# Mutating an antibody Fv against NADH:ubiquinone oxidoreductase subunit F

The target is the NADH-binding subunit F of NADH:ubiquinone oxidoreductase from Erysipelotrichaceae, or possibly one domain of it.

Target sequence: MMYKYYIDVVTLVGKEGQLQPLFVRWQEKTYKIDQVLAKQEKFSPAGGCGVCYKCRFGSQIRNLYWEKDRWFLESEVKVSDI

Starting Fv, numbered sequentially along each chain: VH: EVKLVESGGGLGQPGGSLRLSCATSGFTFSDYSMNWARQPPGKALEWLGFIQNTKKGETTEYSASVKGRFTISRDNSQGILYLQMNTLRAEDSATYYCARENNYPLDYWGQGTSVTVSS VL: DVLMTQTPLSLPVSLGDQASISCRFSQSFFLSLFSSYLEWYLQKSGQSPKLLIYKASNRASGVPDRFSGSGSGTDFTLKISRVEAEDLGVYYCFQNLIIPLTFGGGTKLEIK

A model of the two together, with the target as the first chain:
């Protein structure tokens, strides 16, 4: 089961319109993104469509989607809002 | 071949300023994020802040202990990292280290420069 | 801030002993992430820190295989299978994920 979470992402916007996500902010903490491994437009199994940024966090990979004007994270784990 | 050399340490006055430099060689400086850390005499290491590489917009982050007083900057053409230390306090007395990072970890460190802030 | 607690603060040993140093986080986001960002450093007397371990278990270049890192979640361990004189100094864990980045308090490995 894939879950969709809208999430704050500190993003560098280049002068040619390119996006580079730099940090994820979640539950009052700021997390570094190591590397964007790939990006492609696709449909998320959690619902929604946008440009999928495959982001590496160490040995872990998480997909961040740019959906028009917002970021969302897809996760296999349901997390209650706090 | 990778070398980091800190300089600019010495005696400071409370409320005063010092500027530390970290001269680098043996790598393409603009490809790497750079960090500052310090160690008061006889105490543990403390991370102070970083400045990210050029592709990540050279964005900076700081520890709470120095945020608002210290500023990290870089000169990519000369390969020099800077730490501007304003509003010095006695607790800023420490050895200051620069360290290189691209995709973690902090793989190369300088030898350090000593800062003493008189009480 | 992520609080990192190292134990013990001081670890007296004889040469040839096995040594074990612990680092514990106060909390984590998606518990598996911290193992990717845990680093160990050794600072010998009068020297700058040197990288030993990254990603919790990967030895840095030139680090002898008597050093091993392990752990998951919030609890991590550095082991030295047979302590040599060159291993003496202060060991620090470091988390390189959550801003502000933080060191542990250090563990001094010394001769008893």
């Amino acid at each position: 089961m894939m879950y969709k979470y809208y999430i704050d992402v500190v993003t560098l916007v280049g002068k040619e319109g390119q996006l580079q996500p730099l940090f994820v902010r979640w539950q009052e903490k700021t997390y570094k993104i190591d590397q964007v491994l790939a990006k492609q437009e696709k449909f998320s199994p959690a619902g929604g469509c946008g440009v999928c940024y495959k982001c590496r966090f160490g040995s872990q990979i998480r997909n961040l989607y740019w959906e028009k004007d917002r970021w969302f994270l897809e996760s296999e784990v349901k997390v209650s809002d706090i | 071949e990778v070398k980091l050399v800190e300089s600019g340490g010495g005696l400071g006055q409370p409320g005063g300023s010092l500027r530390l430099s970290c001269a680098t060689s043996g790598f393409t400086f603009s490809d790497y994020s750079m960090n500052w850390a310090r160690q008061p005499p006889g105490k543990a290491l403390e991370w102070l802040g970083f400045i990210q590489n050029t592709k990540k917009g050279e964005t900076t982050e700081y520890s709470a202990s120095v945020k608002g007083r210290f500023t990290i900057s870089r000169d990519n053409s000369q390969g020099i990292l800077y730490l501007q230390m304003n509003t010095l306090r006695a607790e800023d007395s420490a050895t200051y280290y620069c360290a290189r990072e691209n995709n973690y970890p902090l793989d190369y460190w300088g030898q350090g420069t000593s800062v003493t802030v008189s009480s | 801030d992520v609080l990192m607690t190292q134990t013990p603060l001081s670890l007296p040993v004889s040469l040839g002993d096995q040594a074990s140093i612990s680092c514990r986080f106060s909390q984590s986001f998606f518990l598996s992430l911290f193992s990717s960002y845990l680093e160990w450093y050794l600072q010998k007397s009068g020297q700058s820190p040197k990288l030993l371990i990254y990603k919790a278990s990967n030895r840095a270049s030139g680090v002898p295989d008597r050093f091993s890192g392990s752990g998951s979640g919030t609890d991590f361990t550095l082991k030295i299978s047979r302590v040599e004189a060159e291993d003496l100094g202060v060991y620090y864990c470091f988390q390189n994920l959550i801003i502000p980045l933080t060191f542990g308090g250090g563990t001094k490995l010394e001769i008893k």

All structures and effects on binding here are computer predictions, not measurements.

## Round 1

VL S36Y + I98Y ranks worse than the starting design, our first reference. In CDR-L1, S36 lies against target G58 and hydrogen-bonds to target S59, while I98 in CDR-L3 rests on target K29 and Y31. The variant cannot be placed reliably. Tyrosine may be too bulky at either site.

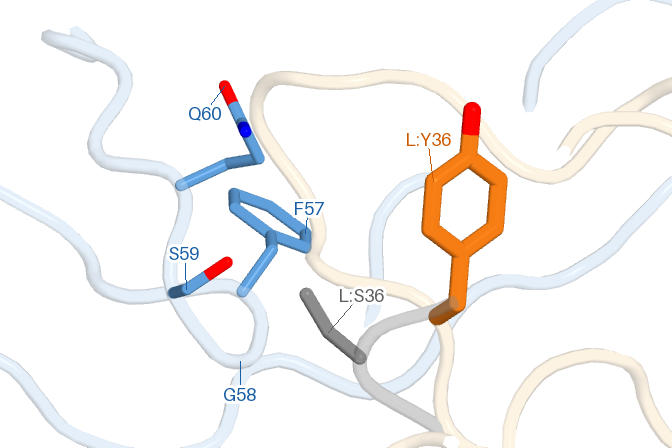
VL S36Y, overlaid on the earlier pose near target F57, G58, S59 and Q60, with the old side chain gray, the new one orange and the target blue. Throughout, dashed lines are the polar contacts of just the one model drawn; only those that persist from model to model count as bonds in the text.

## Round 2

VL L97I + L101Y underperforms in silico. In the reference, L97 touches target Y31 and makes a backbone-to-backbone hydrogen bond with target K32, which L101 only grazes. The variant's pose is uncertain, so contacts cannot tell us which CDR-L3 mutation is responsible.

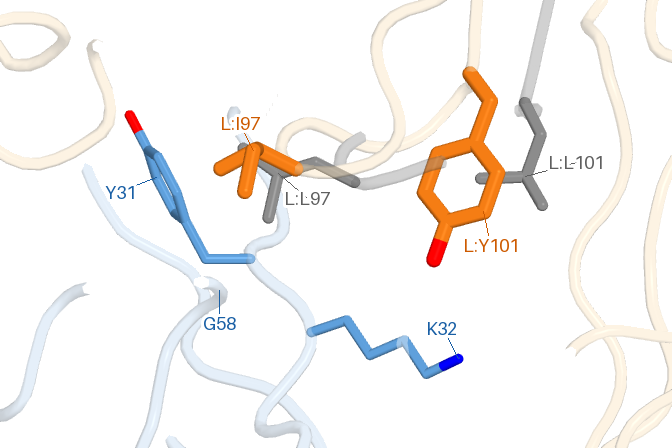
VL L97I + L101Y with target Y31, K32 and G58.

## Round 3

VL S36T + I99T is predicted to impair binding. I99 contacts target F23, T30 and K32, and its backbone pairs with that of T30. Threonine offers less nonpolar surface there, which may matter, but S36 changes too and no dependable pose emerges.

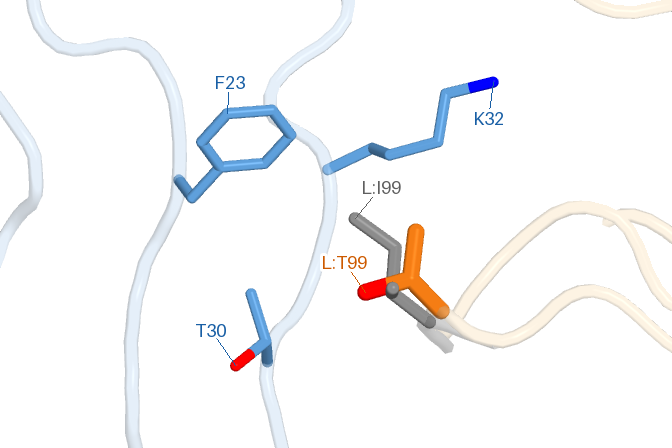
VL I99T, overlaid on the earlier pose beside target F23, T30 and K32.

## Round 4

VL S36L + I98T ranks far worse. Leucine removes the hydroxyl that bonds to target S59, and threonine shrinks the side chain lying against target K29 and Y31. Either loss could hurt, though the binding mode is again unresolved.

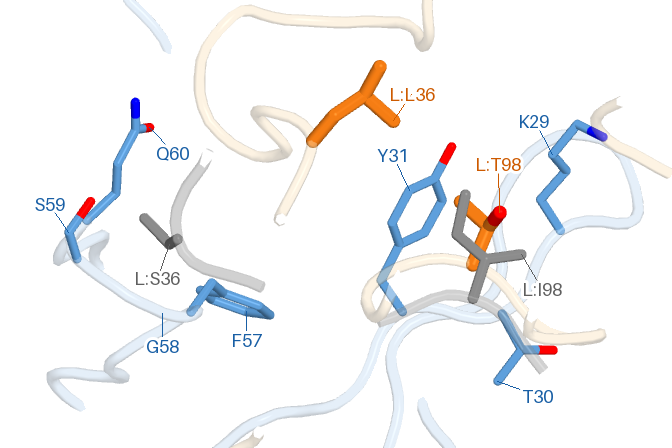
VL S36L + I98T near target K29, Y31, G58 and S59.

## Round 5

VL Y37N ranks far better and becomes the reference. The CDR-L1 tyrosine touches target F57 and G58 and hydrogen-bonds to the G58 backbone, whereas asparagine keeps only the contact with G58.

Elsewhere, VH K55 reaches target Q20 and VL L33 reaches target Y5. VL S36 loses a hydrogen bond to target S59, VL I99 leaves target K32, and VH E101 comes close to the like-charged target D34. These contacts don't readily explain the gain. Perhaps removing the large ring lets CDR-L1 settle differently.

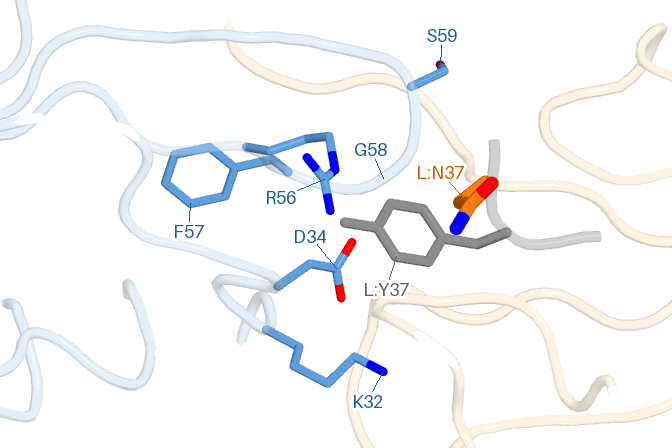
VL Y37N beside target R56, F57, G58 and S59.

## Round 6

With VL F34P + L97Y, the design underperforms by a wide margin in silico. In the reference, F34 sits among target V24, Y31, F57 and L73, and L97 shares Y31 and F57. Proline removes an aromatic ring from this hydrophobic patch, while tyrosine might crowd it. Both explanations are tentative because the variant has no trustworthy pose.

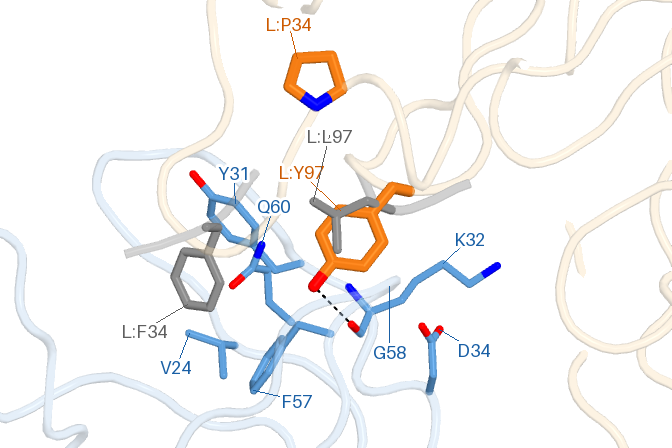
VL F34P + L97Y with target V24, Y31, K32 and F57.

## Round 7

VH K56R + VL L31P is predicted to improve binding, and the pair is carried forward. The CDR-H2 lysine touches target L22 and hydrogen-bonds to the backbone of target I33 and D34. Arginine, with its broad hydrogen-donating tip, bonds to the backbone of target P21 and I33 and lies against L22 and I33.

In CDR-L1, leucine only brushes target W26, while proline rests on target V77 and may stiffen the loop. VH N103 also gains a backbone hydrogen bond to target R56, and VL L101 meets target K32. Either mutation could account for the gain.

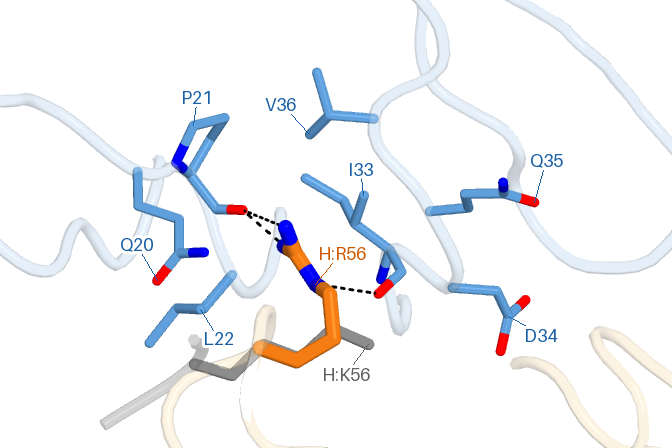
VH K56R near target P21, L22, I33 and D34.

## Round 8

VL F30I + L33E ranks worse. F30 nestles among target Y5, W26, L73 and S75, but isoleucine finds no lasting contact. L33 touches target F57 and R62. Glutamate keeps R62, adds target L73 and hydrogen-bonds to S75, but gives up F57. The new polar contact apparently cannot make up for the lost packing against aromatic rings.

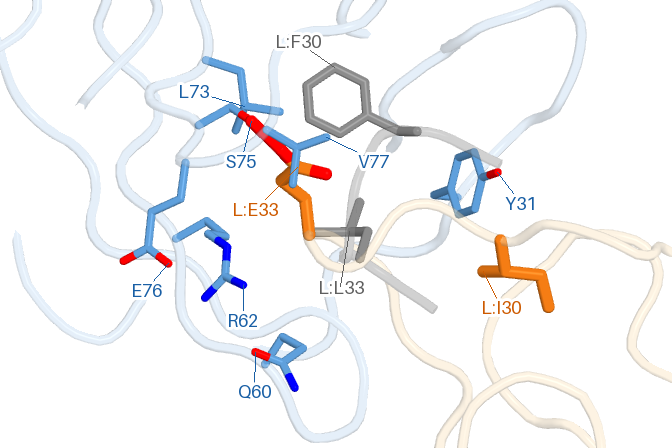
VL F30I + L33E with target R62, L73 and S75.

## Round 9

VH Q52R + R56K is predicted to impair binding severely. Q52 only skims target F23, K32 and I33, so arginine there could bring positive charge near K32. Lysine at VH 56 undoes the arginine that bonds to the target P21 backbone. However, earlier designs dock with that lysine, which casts some suspicion on Q52R. The variant's placement is too uncertain to say more.

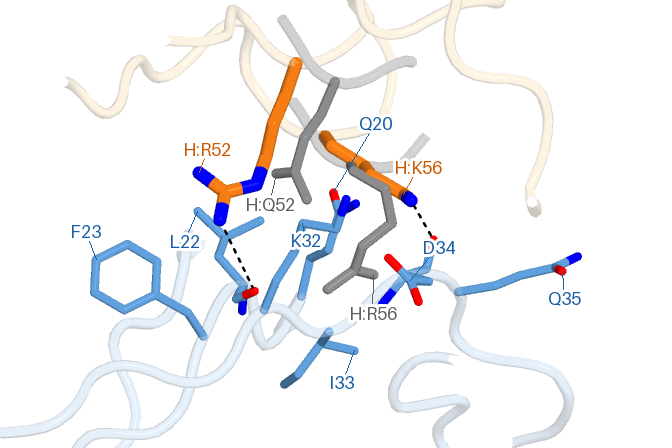
VH Q52R + R56K near target L22, F23, K32 and I33.

## Round 10

On its own, VL I99N ranks far worse. Asparagine preserves the contact and backbone pairing with target T30 but loses target F23. The links from VH N103 to target R56 and VL L101 to target K32 also disappear. Together with the threonine in round 3, this suggests that the position needs a hydrophobic side chain to cover F23.

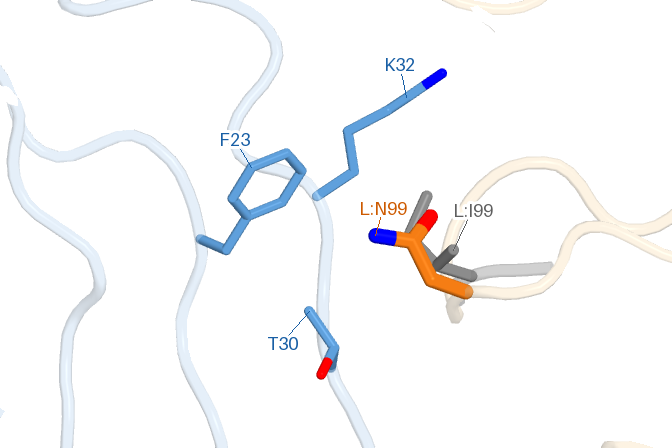
VL I99N beside target F23, T30 and K32.

## Round 11

VH F50Q underperforms the reference in silico. The CDR-H2 phenylalanine lies against target F23 and K32, whereas glutamine scarcely reaches K32. VL N96 also loses its hydrogen bond to K32 and VL I99 slips off F23, although VL N37 gains a bond to the target F57 backbone. The ring probably helps hold neighboring contacts in place.

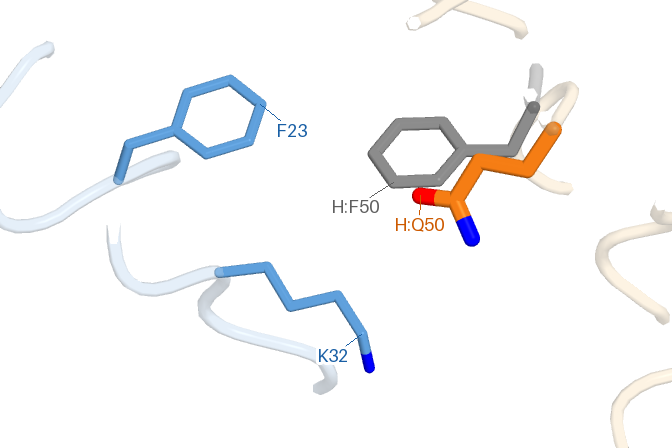
VH F50Q with target F23 and K32.

## Round 12

Predicted binding is greatly impaired by VL L33N. Asparagine trades leucine's packing against target F57 and R62 for hydrogen bonds to R62. VL Q27 picks up target K29, but the links from VH N103 to target R56 and VL L101 to target K32 are lost. As with glutamate in round 8, a polar group seems a poor replacement for nonpolar contact with F57.

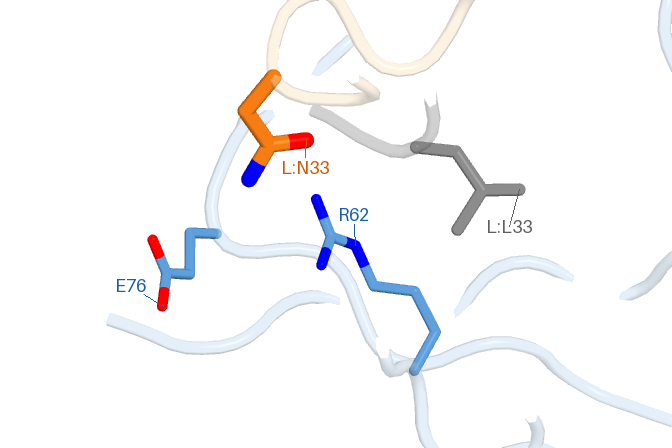
VL L33N near target R62 and E76, with the old binder overlaid on the new pose.

## Round 13

VH S33H + VL S36D outperforms the reference in silico and replaces it. The CDR-H1 serine has no stable contact, while the longer histidine hydrogen-bonds to the target D34 backbone. VL S36 by now only grazes target S59, and aspartate bonds to both S59 and target Q60. This polar edge may suit a short carboxylate better than the tyrosine, threonine or leucine tried earlier, although none was tested alone.

Nearby, VH Q52 gains a bond to the target I33 backbone, VH R56 shifts from target L22 to D34, and VH T59 replaces VH F50 against target F23.

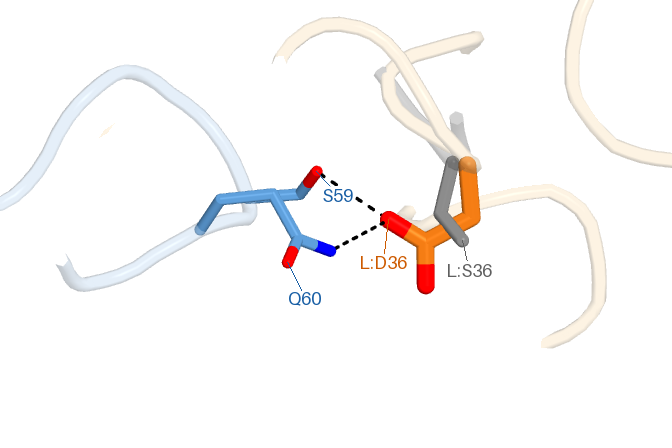
VL S36D with target S59 and Q60.

## Round 14

VL L97I, now tested alone, ranks worse. Isoleucine keeps the contacts with target Y31 and F57 and the backbone pairing with target K32, so its own contacts don't explain the result. In CDR-L1, however, VL F30 and P31 lose target S75, and VL S35 loses target Q60. Branching closer to the backbone may nudge that neighboring loop.

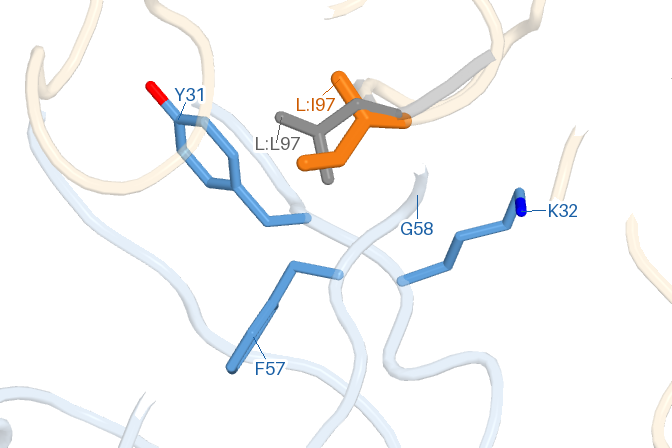
VL L97I near target Y31, K32 and F57.

## Round 15

A steep drop in predicted binding follows VL F29P + L97I. F29 rests on target K29, whereas proline only brushes target Y31. This time I97 loses target F57, while VL F30 leaves target Y5 and S75 and touches target V79. Since L97I alone costs less, proline probably adds to the damage by reshaping CDR-L1.

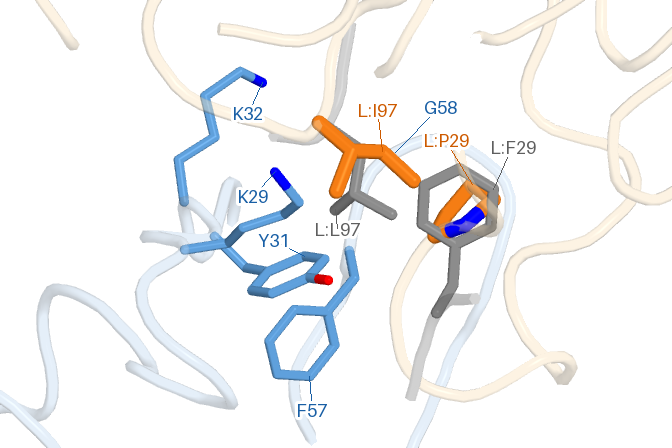
VL F29P + L97I with target K29, Y31, K32 and F57.

## Round 16

VL F30P ranks far worse. The phenylalanine contacts target Y5, W26, Y31, L73 and S75, and its backbone hydrogen-bonds to Y31. Proline holds none of these, while VL F29 loses target K29 and VL P31 loses its bond to S75. Isoleucine also loses contact here in round 8, so the site seems to call for a large aromatic ring.

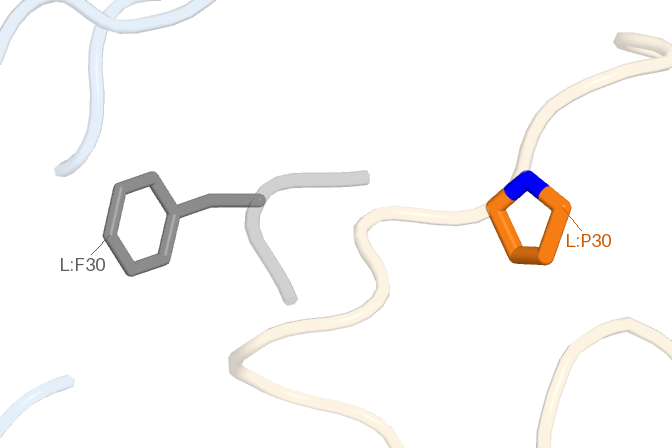
VL F30P, with the old binder overlaid on the new pose and no target residue close enough to draw.

## What the predictions favor

The best design comes from round 13 and carries VH S33H + K56R and VL L31P + S36D + Y37N. It ranks far better than the start, and its interface is predicted with confidence.

Final Fv: VH: EVKLVESGGGLGQPGGSLRLSCATSGFTFSDYHMNWARQPPGKALEWLGFIQNTKRGETTEYSASVKGRFTISRDNSQGILYLQMNTLRAEDSATYYCARENNYPLDYWGQGTSVTVSS VL: DVLMTQTPLSLPVSLGDQASISCRFSQSFFPSLFSDNLEWYLQKSGQSPKLLIYKASNRASGVPDRFSGSGSGTDFTLKISRVEAEDLGVYYCFQNLIIPLTFGGGTKLEIK

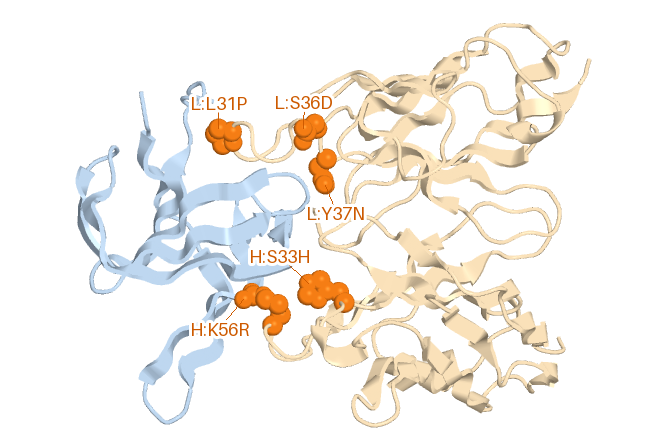
The final complex, with the target pale blue, the binder pale orange and the side chains that differ from the start as orange spheres.

The predictions favor a hydrophobic core. It has an aromatic ring at VL 30 against target Y5, W26 and L73, and leucines at VL 33 and 97 against target Y31 and F57. Isoleucine at VL 99 covers target F23, and phenylalanine at VH 50 flanks target K32.

The target's exposed backbone is met by hydrogen bonds: CDR-L3 pairs with target T30 and K32, while VH H33, Q52 and R56 reach target D34, I33 and P21. The side chain of target K32 forms a salt bridge with VH E101 and a hydrogen bond with VL N96. Around target G58 to Q60, short polar residues fare best, with aspartate at VL 36 and asparagine at VL 37. Of the retained mutations, only VL Y37N is shown to help on its own.

The changes to avoid are polar replacements at VL 33, VL 99 or VH 50, loss of the ring at VL 30, and even the conservative VL L97I. Proline depends on position: the best design has it at VL 31, but it is strongly disfavored at VL 30 and appears only in much lower-ranked pairs at VL 29 and 34.